# An antibody Fv against a SelB C-terminal domain-containing protein from Parvimonas

Target sequence: MIQILKIFNTFNSNKFLIINFEDFNLDMNIEHFKELILYLISNKEVIKLDSGYMLRENYDLAVNIIKDFIIKNGSISVSDARDLLNSNRKSTMELLEFLDKEKITLRKDNERILVK

Starting Fv: VH: QVQLTESGPGLVAPSQSLSITCTVSGFSLTDYDVHWVRQPPGKGLEWLVVIRVEDDKYYNSALKSRLSISKDNSKSQVFLKMNSLQTDDTAMYYCARDGPKSYWGQGTTLTVSS VL: DIELTQSPATLSVTPGDSVSLSCRASQSVGERLHWYQQKSHESPRLLIKYANILESGIPSRFSGSGSGTDFTLSINSVETEDFGMYFCQQRKSNVSTFGGGTKLEIK

Predicted structure:
């Protein structure tokens, strides 16, 4: 119970960053963490990306921010998304690549547009 | 604590080359982009170049033939080089982290004079 | 390249006045327009990003508006620490430009 609360607090402190086991500073081994995180993923509370995890709620919010900007401005760059999410370039690039794989966005030159 | 510090030669003769180093701390060059901006005495800001996390580089079109930028992630350093210096290259040179929160160095003065 | 034209070049005011500074782009930049303050002998400081988003730690007397080609920085009730230079910057693409600046000075 205390460890789950610490997991959610760590996600909320790193809202739009992609984070991993090392970032939680938990008092548990990695095998126990993997069981717990798989439970949270199956419960649709956490989403797995290539290098780590985000809270599903924060991922959904990031997607909405990105979509809204594209609707208003025609496209979004990595720098735009980074700045709007108060994130860094590395996490933002991975998030946008994930959205490309999910057919939410499409890369056009150095920017992204929405998939119609 | 995020910090950027420029160091350069101060005084350089015309036709020579400039090398300025930006040393960063409190963040990693594998996570954030860095750009350079200069300001001639009593004048406005002129954007020079950005180096991306992925090592892509984009230059001010008017200065592109004279500028180069590189970085060493392990040393937390970004390097700016400018060739064929003239007196109108005299300026304060800043390095800055390019978003989301903007951090600037204090700048280093370059004087180009014979 | 996108040219940014700031006006006026100099604005002389008394503390307590409210002011507006203009930035005009030669082509649309959407909302990709940012405002910086630079006090004498200091590095530039970001005030407003994406036309109207106030940067953390910036007093609420600063606000921004506009989109496309016409942008305004507003300062309600100028304080003595607000005097200095103000620059707009566009980041529509990978190459950026700054405006020529507006000097805000005491009357």
């Amino acid at each position: 119970m205390i460890q789950i609360l610490k997991i959610f607090n760590t996600f909320n402190s790193n809202k739009f960053l992609i984070i991993n086991f090392e970032d939680f500073n938990l008092d548990m081994n990695i095998e126990h963490f993997k069981e717990l995180i798989l439970y949270l993923i199956s419960n649709k509370e956490v989403i797995k990306l290539d290098s780590g995890y985000m809270l599903r709620e924060n991922y959904d919010l990031a997607v909405n921010i990105i979509k809204d900007f594209i609707i208003k401005n025609g496209s979004i760059s990595v720098s735009d998304a980074r700045d709007l999410l108060n994130s860094n370039r590395k996490s933002t690039m991975e998030l946008l690549e994930f959205l490309d794989k999910e057919k939410i966005t499409l890369r056009k030159d150095n920017e992204r547009i929405l998939v119609k | 604590q995020v910090q950027l510090t420029e160091s350069g030669p101060g005084l350089v003769a015309p036709s020579q080359s400039l090398s300025i180093t930006c040393t960063v701390s409190g963040f990693s060059l594998t996570d954030y982009d860095v750009h350079w901006v200069r300001q001639p005495p009593g004048k406005g800001l002129e954007w020079l170049v950005v180096i991306r996390v992925e090592d892509d580089k984009y230059y001010n079109s008017a200065l592109k033939s004279r500028l180069s930028i590189s970085k060493d992630n392990s040393k937390s350093q970004v390097f700016l080089k400018m060739n064929s210096l003239q007196t109108d290259d005299t300026a304060m040179y800043y390095c800055a982290r390019d978003g989301p929160k903007s951090y600037w160095g204090q700048g280093t003065t370059l004087t180009v004079s014979s | 390249d996108i040219e940014l034209t700031q006006s006026p070049a100099t604005l002389s005011v008394t503390p307590g006045d409210s002011v507006s500074l203009s930035c005009r782009a030669s082509q649309s930049v959407g909302e990709r327009l940012h405002w910086y303050q630079q006090k004498s002998h200091e590095s530039p400081r970001l005030l407003i990003k994406y036309a109207n988003i106030l940067e953390s730690g910036i007093p609420s007397r600063f606000s921004g508006s506009g989109s496309g080609t016409d942008f305004t920085l507003s300062i309600n009730s100028v304080e003595t620490e607000d005097f200095g230079m103000y620059f707009c910057q566009q980041r529509k693409s990978n190459v950026s430009t700054f405006g020529g600046g507006t000097k805000l000075e005491i009357k």

The site is a largely polar patch of helix and loop. The heavy chain (HC) faces the target's basic Arg82 and Arg89, while the light chain (LC) covers Phe69, Asn73 and the acidic Asp80 and Asp83. Antibody residues carry an HC or LC prefix throughout, and unprefixed residues belong to the target. Numbering runs sequentially along each chain rather than following an antibody scheme.

All structures and binding effects here are computed, not measured. Each variant is made from, and compared with, the reference, meaning the best design so far.

## The centre of the site and its surrounding loops

The first variant is HC G99Q + LC Y50V. HC Gly99 only grazes Arg82 and Asp83, whereas LC Tyr50 lies against Phe69, Asp80 and Asp83 and hydrogen-bonds to Asp80. The double substitution is predicted to be roughly neutral for affinity, so the starting design remains the reference. LC Val50 loses Asp80, but HC Gln99 hydrogen-bonds to Ser79 and Asp83. A gain on one chain may offset a loss on the other.

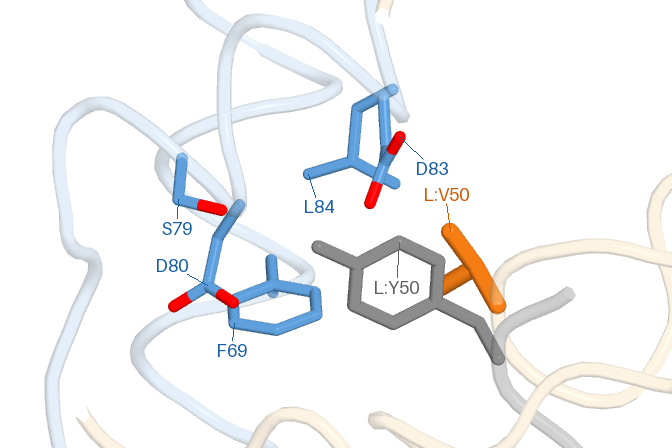
LC Y50V near Phe69, Asp80 and Asp83, with the old side chain gray, the new one orange and target residues blue. These views use one predicted model apiece and draw its polar contacts as dashes; some don't hold up in repeat predictions, and the text doesn't count them.

In HC D31G + HC D98R + LC I53R, the outgoing HC Asp31 touches Asn88 and bonds backbone to backbone with Arg89, HC Asp98 forms a salt bridge with Arg82, and LC Ile53 skims Leu84. When these mutations are introduced, the modelled complex is far weaker. HC Gly31 keeps the backbone bond and LC Arg53 rests on Leu84, but HC Arg98 puts a positive charge beside Arg82. That reversal is the likeliest cause, though it is not tested alone.

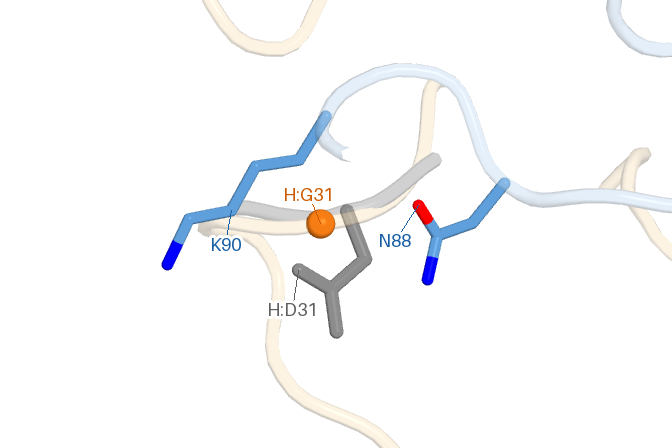
HC D31G beside Asn88 and Lys90.

HC G99A + HC P100Y alters CDR-H3, where the glycine brushes Arg82 and Asp83 and the proline sits against Arg82, Asn86 and Ser87. This pair leaves predicted affinity about where it is and is not kept. HC Ala99 hardly reaches Asp83, and HC Tyr100 retains only Asn86. New contacts elsewhere, including a bond from LC Lys49 to the Asp83 backbone, may compensate.

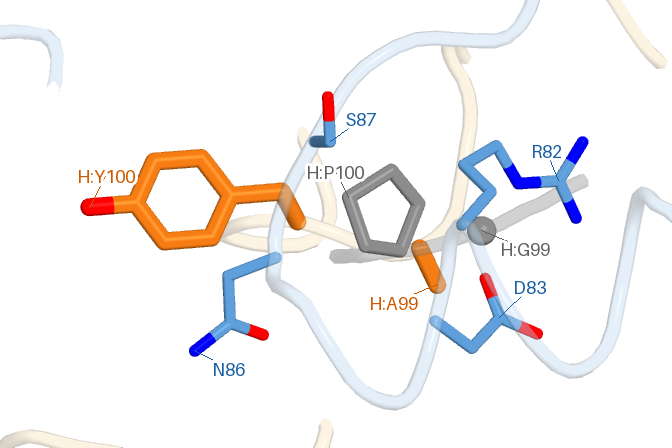
HC G99A + HC P100Y with Arg82, Asp83, Asn86 and Ser87.

HC Y32R + HC D33S + HC D98E replaces a tyrosine lying on Asn88, an aspartate paired with both Arg82 and Arg89, and another paired with Arg82. Together these changes strongly disfavor predicted binding. The variant has no reliable pose from which to read contacts. Adding positive charge and removing negative charge opposite two arginines is one plausible problem.

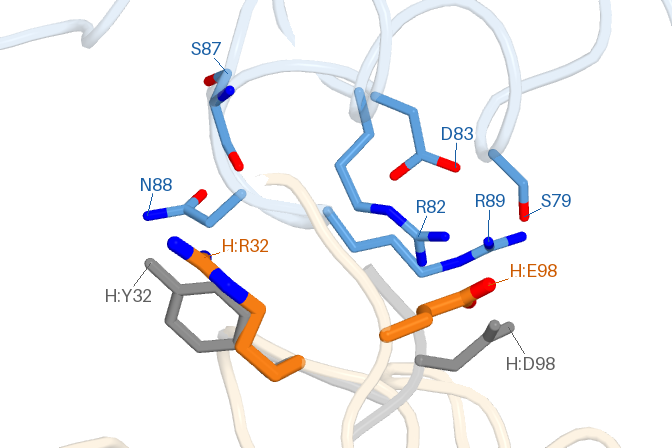
HC Y32R + HC D98E, overlaid on the reference pose near Arg82, Asn88 and Arg89.

HC P100N + LC Y50N removes two rings, the proline on Arg82, Asn86 and Ser87 and the tyrosine on Phe69, Asp80 and Asp83. The substitutions sharply reduce computed affinity. Again the Fv cannot be placed with confidence. Small polar amides probably supply too little packing surface, although their separate effects are unknown.

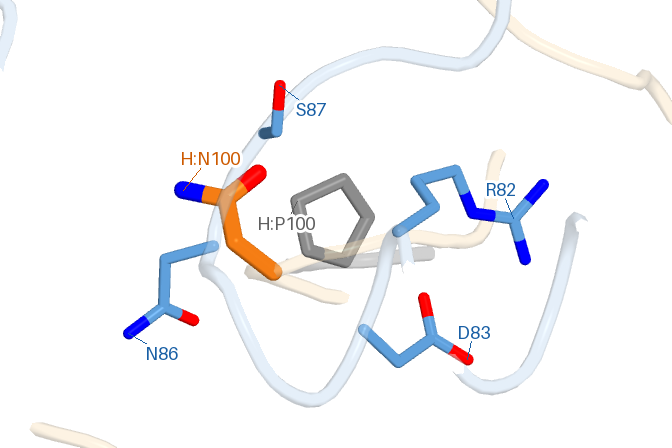
HC P100N, overlaid on the reference pose near Arg82, Asn86 and Ser87.

## The flanks at Asn73 and Arg89

Next is HC V53A + LC E31T. HC Val53 leans on Arg89, and LC Glu31 forms a salt bridge with Lys72 and a hydrogen bond with Asn73. With both mutations in place, the predicted complex is tighter, and this variant becomes the reference. HC Ala53 still touches Arg89. LC Thr31 gives up the salt bridge but engages Asn73 through both backbone and side chain. A short polar residue may suit this edge better than a flexible glutamate, but either mutation could be responsible.

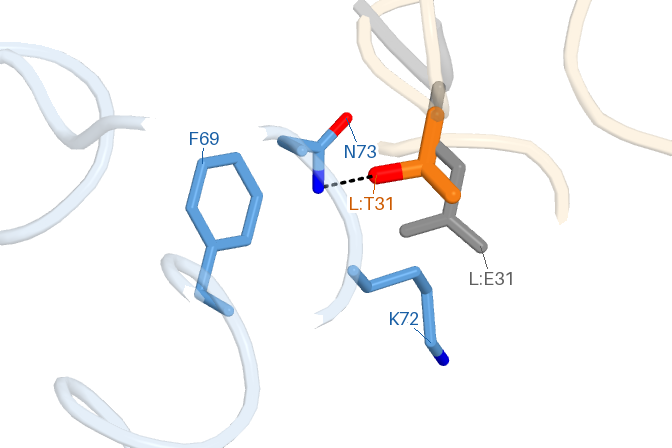
LC E31T with Phe69, Lys72 and Asn73.

HC D33Y, on its own, replaces the aspartate that pairs with Arg82 and Arg89. It improves predicted affinity and is carried into the reference. HC Tyr33 makes only glancing contact with Ser79 and Arg89, while LC Lys49 gains a bond to the Asp83 backbone. These contacts do not readily explain the gain. Perhaps stripping water from the aspartate costs more than its salt bridges return.

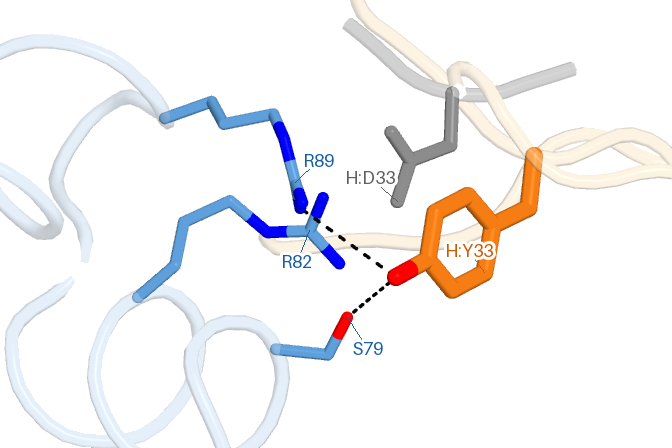
HC D33Y with Ser79, Arg82 and Arg89.

## The charged network around Asp80 and Arg82

HC Y33I + HC G99S + LC R32H changes that lightly engaged tyrosine, a glycine whose backbone now bonds to Arg82, and a well-connected arginine. LC Arg32 touches Phe69, bonds to the Ser75 backbone and pairs with Asp80 and Glu111. The combination heavily disfavors modelled binding. HC Ile33 makes little contact, HC Ser99 meets Asp83, and LC His32 keeps only Phe69. HC Asp98 also loses its bridge to Arg82, so broken charge pairing on both chains probably contributes.

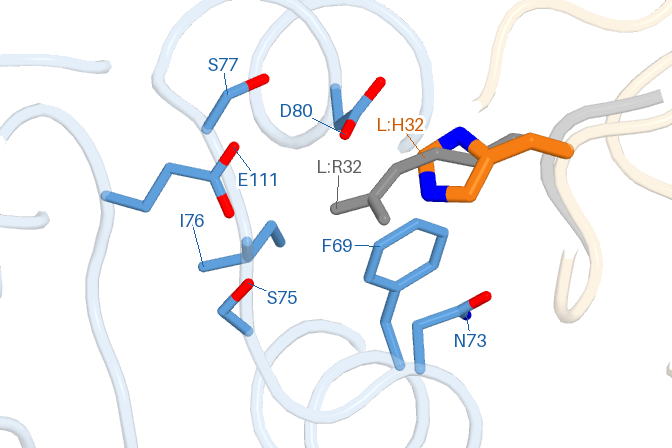
LC R32H with Phe69, Ser75, Asp80 and Glu111.

HC Y32K + HC G99D changes two neighbours of Arg82, the tyrosine just reaching it and the glycine bonding through its backbone. These substitutions greatly reduce predicted affinity. HC Lys32 finds no stable partner. HC Asp99 pairs with Arg82, but it sits close to Asp83, and the HC Asp98 bridge disappears. The variant seems to trade one salt bridge for another while adding repulsion.

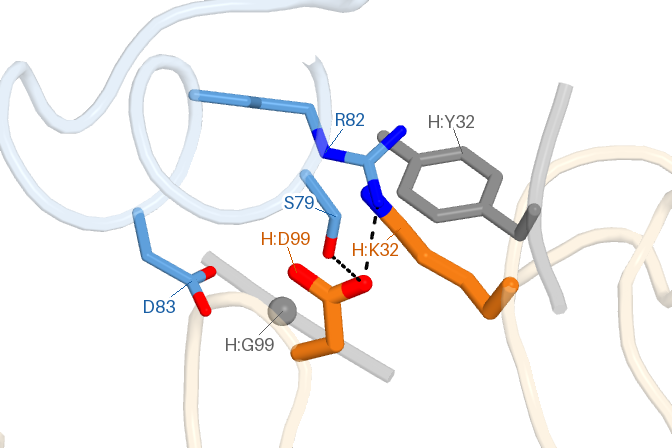
HC Y32K + HC G99D with Ser79, Arg82 and Asp83.

HC D98F changes only the aspartate paired with Arg82. When it is introduced, the computed complex is weaker. HC Phe98 makes no lasting contact with the target, which suggests that this salt bridge is worth having, unlike those at HC position 33.

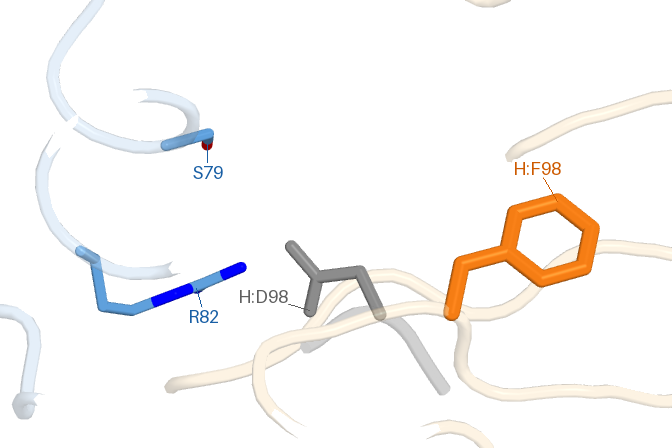
HC D98F with Ser79 and Arg82.

## The surface from Phe69 to Asn86

In LC V29T + LC T31R + LC Y50H, the valine grazes Asn73 and the outgoing threonine hydrogen-bonds to it. The tyrosine now covers Phe69, Asp80, Asp83 and Leu84, still bonded to Asp80. This set markedly weakens predicted affinity, and no dependable pose emerges. Disturbing both the Asn73 bonds and the aromatic packing could account for it.

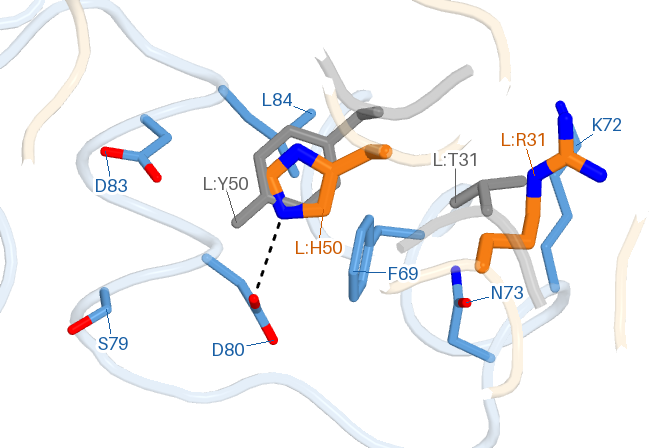
LC T31R + LC Y50H with Phe69, Lys72, Asn73 and Asp80.

HC G99R + HC P100L + LC Y50L replaces the same tyrosine, the glycine bonded to Arg82, and the proline resting on Arg82 and Asn86. These mutations within the binding region are expected to disfavor binding severely. The pose is too uncertain to interpret, but an arginine crowded beside Arg82 and the loss of the tyrosine are both reasonable suspects.

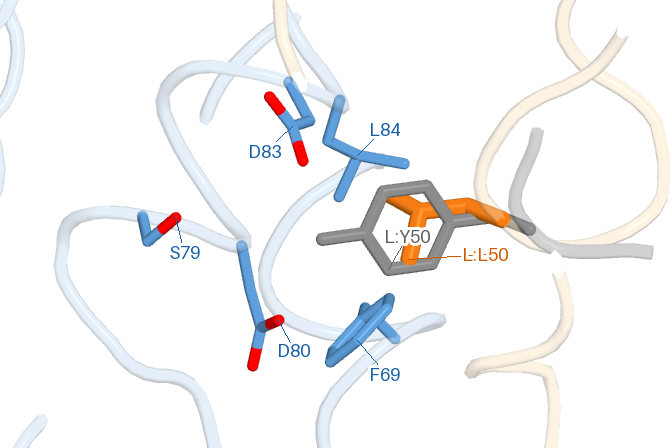
LC Y50L with Phe69, Asp80, Asp83 and Leu84.

## The periphery of the interface

HC Y32F + LC V29I makes conservative changes to residues that barely reach Arg82 and Asn73, respectively. The substitutions are about neutral for predicted affinity, and the reference stands. HC Phe32 has no steady contact and LC Ile29 still skims Asn73, so there is apparently little to gain or lose from these swaps.

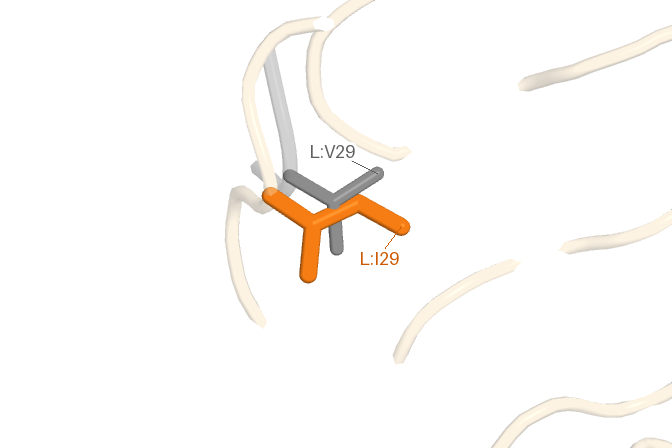
LC V29I, with no target residue near enough to draw.

HC S102D + LC E55L + LC S96V changes residues in CDR-H3, CDR-L2 and CDR-L3, none in consistent contact with the target. With all three introduced, the modelled complex is tighter, and the variant becomes the reference. The new side chains also lack stable target contacts. HC Pro100 picks up Asp83 as LC Tyr50 lets it go, and HC Gly99 loses its backbone bond to Arg82. These shifts do not explain the gain, which may come indirectly from loop support or overall charge.

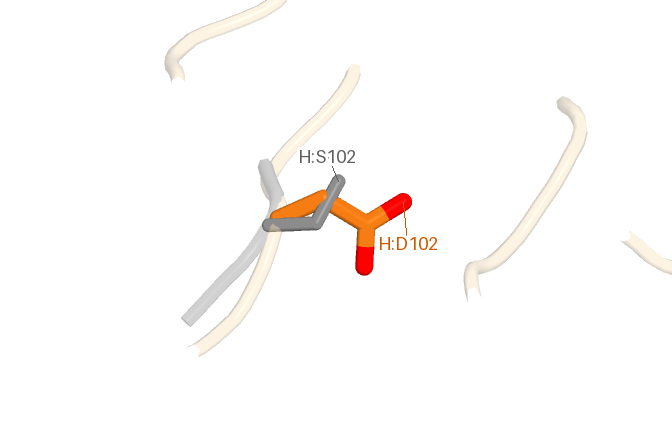
HC S102D, with no target residue within drawing distance.

## CDR-L2 against Phe69, Asp80 and Leu84

In HC G99A + LC Y50F, the glycine starts out brushing Arg82 and Asp83, while the tyrosine lies on Phe69, Asp80 and Leu84 and hydrogen-bonds to Asp80. The pair weakens predicted affinity. HC Ala99 bonds to Arg82 through its backbone and touches Asp83, and LC Phe50 keeps the packing but lacks the hydrogen bond. HC Pro100 loses Arg82 and Asp83, and LC Arg32 loses Glu111. The missing hydroxyl is a plausible cause, since HC G99A is tolerated earlier, though in a different setting.

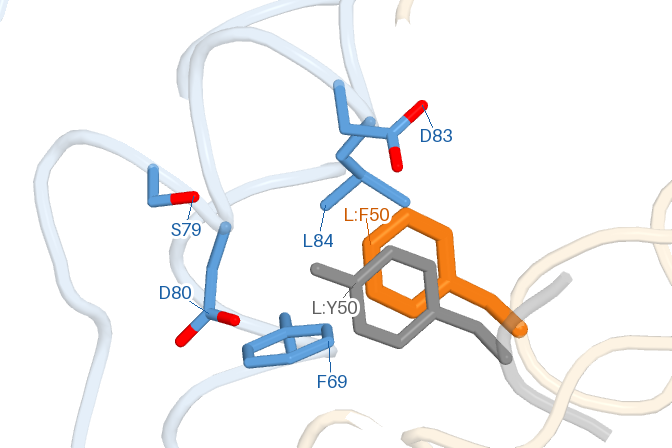
LC Y50F with Phe69, Asp80, Asp83 and Leu84.

LC Y50W changes that tyrosine alone, putting a larger ring where it meets Phe69, Asp80 and Leu84. The substitution drastically reduces computed affinity and leaves no trustworthy pose. Aromatic character is evidently not enough: the indole may be too bulky, and it is unlikely to reproduce the hydroxyl's bond to Asp80.

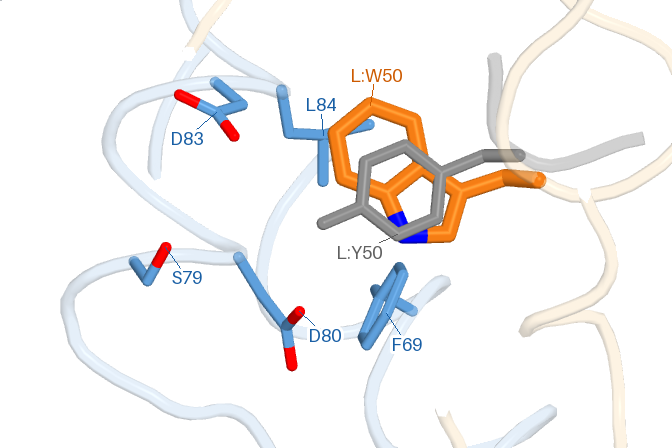
LC Y50W with Phe69, Asp80, Asp83 and Leu84.

## The interface as a whole

The best design carries HC D33Y + HC V53A + HC S102D + LC E31T + LC E55L + LC S96V. It is predicted to bind far better than the starting Fv, with a confidently modelled interface.

Final sequence: VH: QVQLTESGPGLVAPSQSLSITCTVSGFSLTDYYVHWVRQPPGKGLEWLVVIRAEDDKYYNSALKSRLSISKDNSKSQVFLKMNSLQTDDTAMYYCARDGPKDYWGQGTTLTVSS VL: DIELTQSPATLSVTPGDSVSLSCRASQSVGTRLHWYQQKSHESPRLLIKYANILLSGIPSRFSGSGSGTDFTLSINSVETEDFGMYFCQQRKSNVVTFGGGTKLEIK

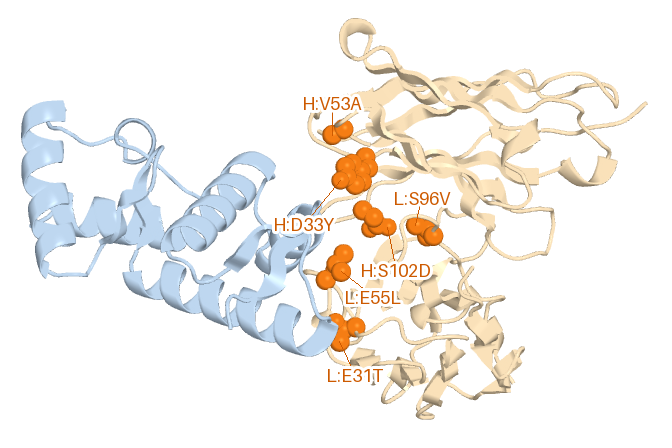
The final complex, with the target pale blue, the Fv pale orange and the mutated side chains as orange spheres.

The predictions favor a few well-placed charges: an aspartate at HC 98 for Arg82, and an arginine at LC 32 for Asp80 and Glu111, although the latter is changed only in combination. At LC 50 they favor tyrosine, whose ring covers Phe69 and Leu84 while its hydroxyl reaches Asp80. Every variant replacing it fares worse except the one pairing valine with HC Gln99.

Around this core, tyrosine is preferred to aspartate at HC 33, where it ends up hydrogen-bonded to Ser79, and a threonine at LC 31 appears to suit Asn73. HC Pro100 supplies packing, though a variant with tyrosine there is tolerated. HC Glu54 pairs with Arg89 and LC Lys49 bonds to Asp83 and Asn86, but neither is varied. Positions outside direct contact can also improve predicted binding.

The models argue against positive charge facing Arg82, against either charge at HC 99, which lies beside both Arg82 and Asp83, and against a larger ring at LC 50.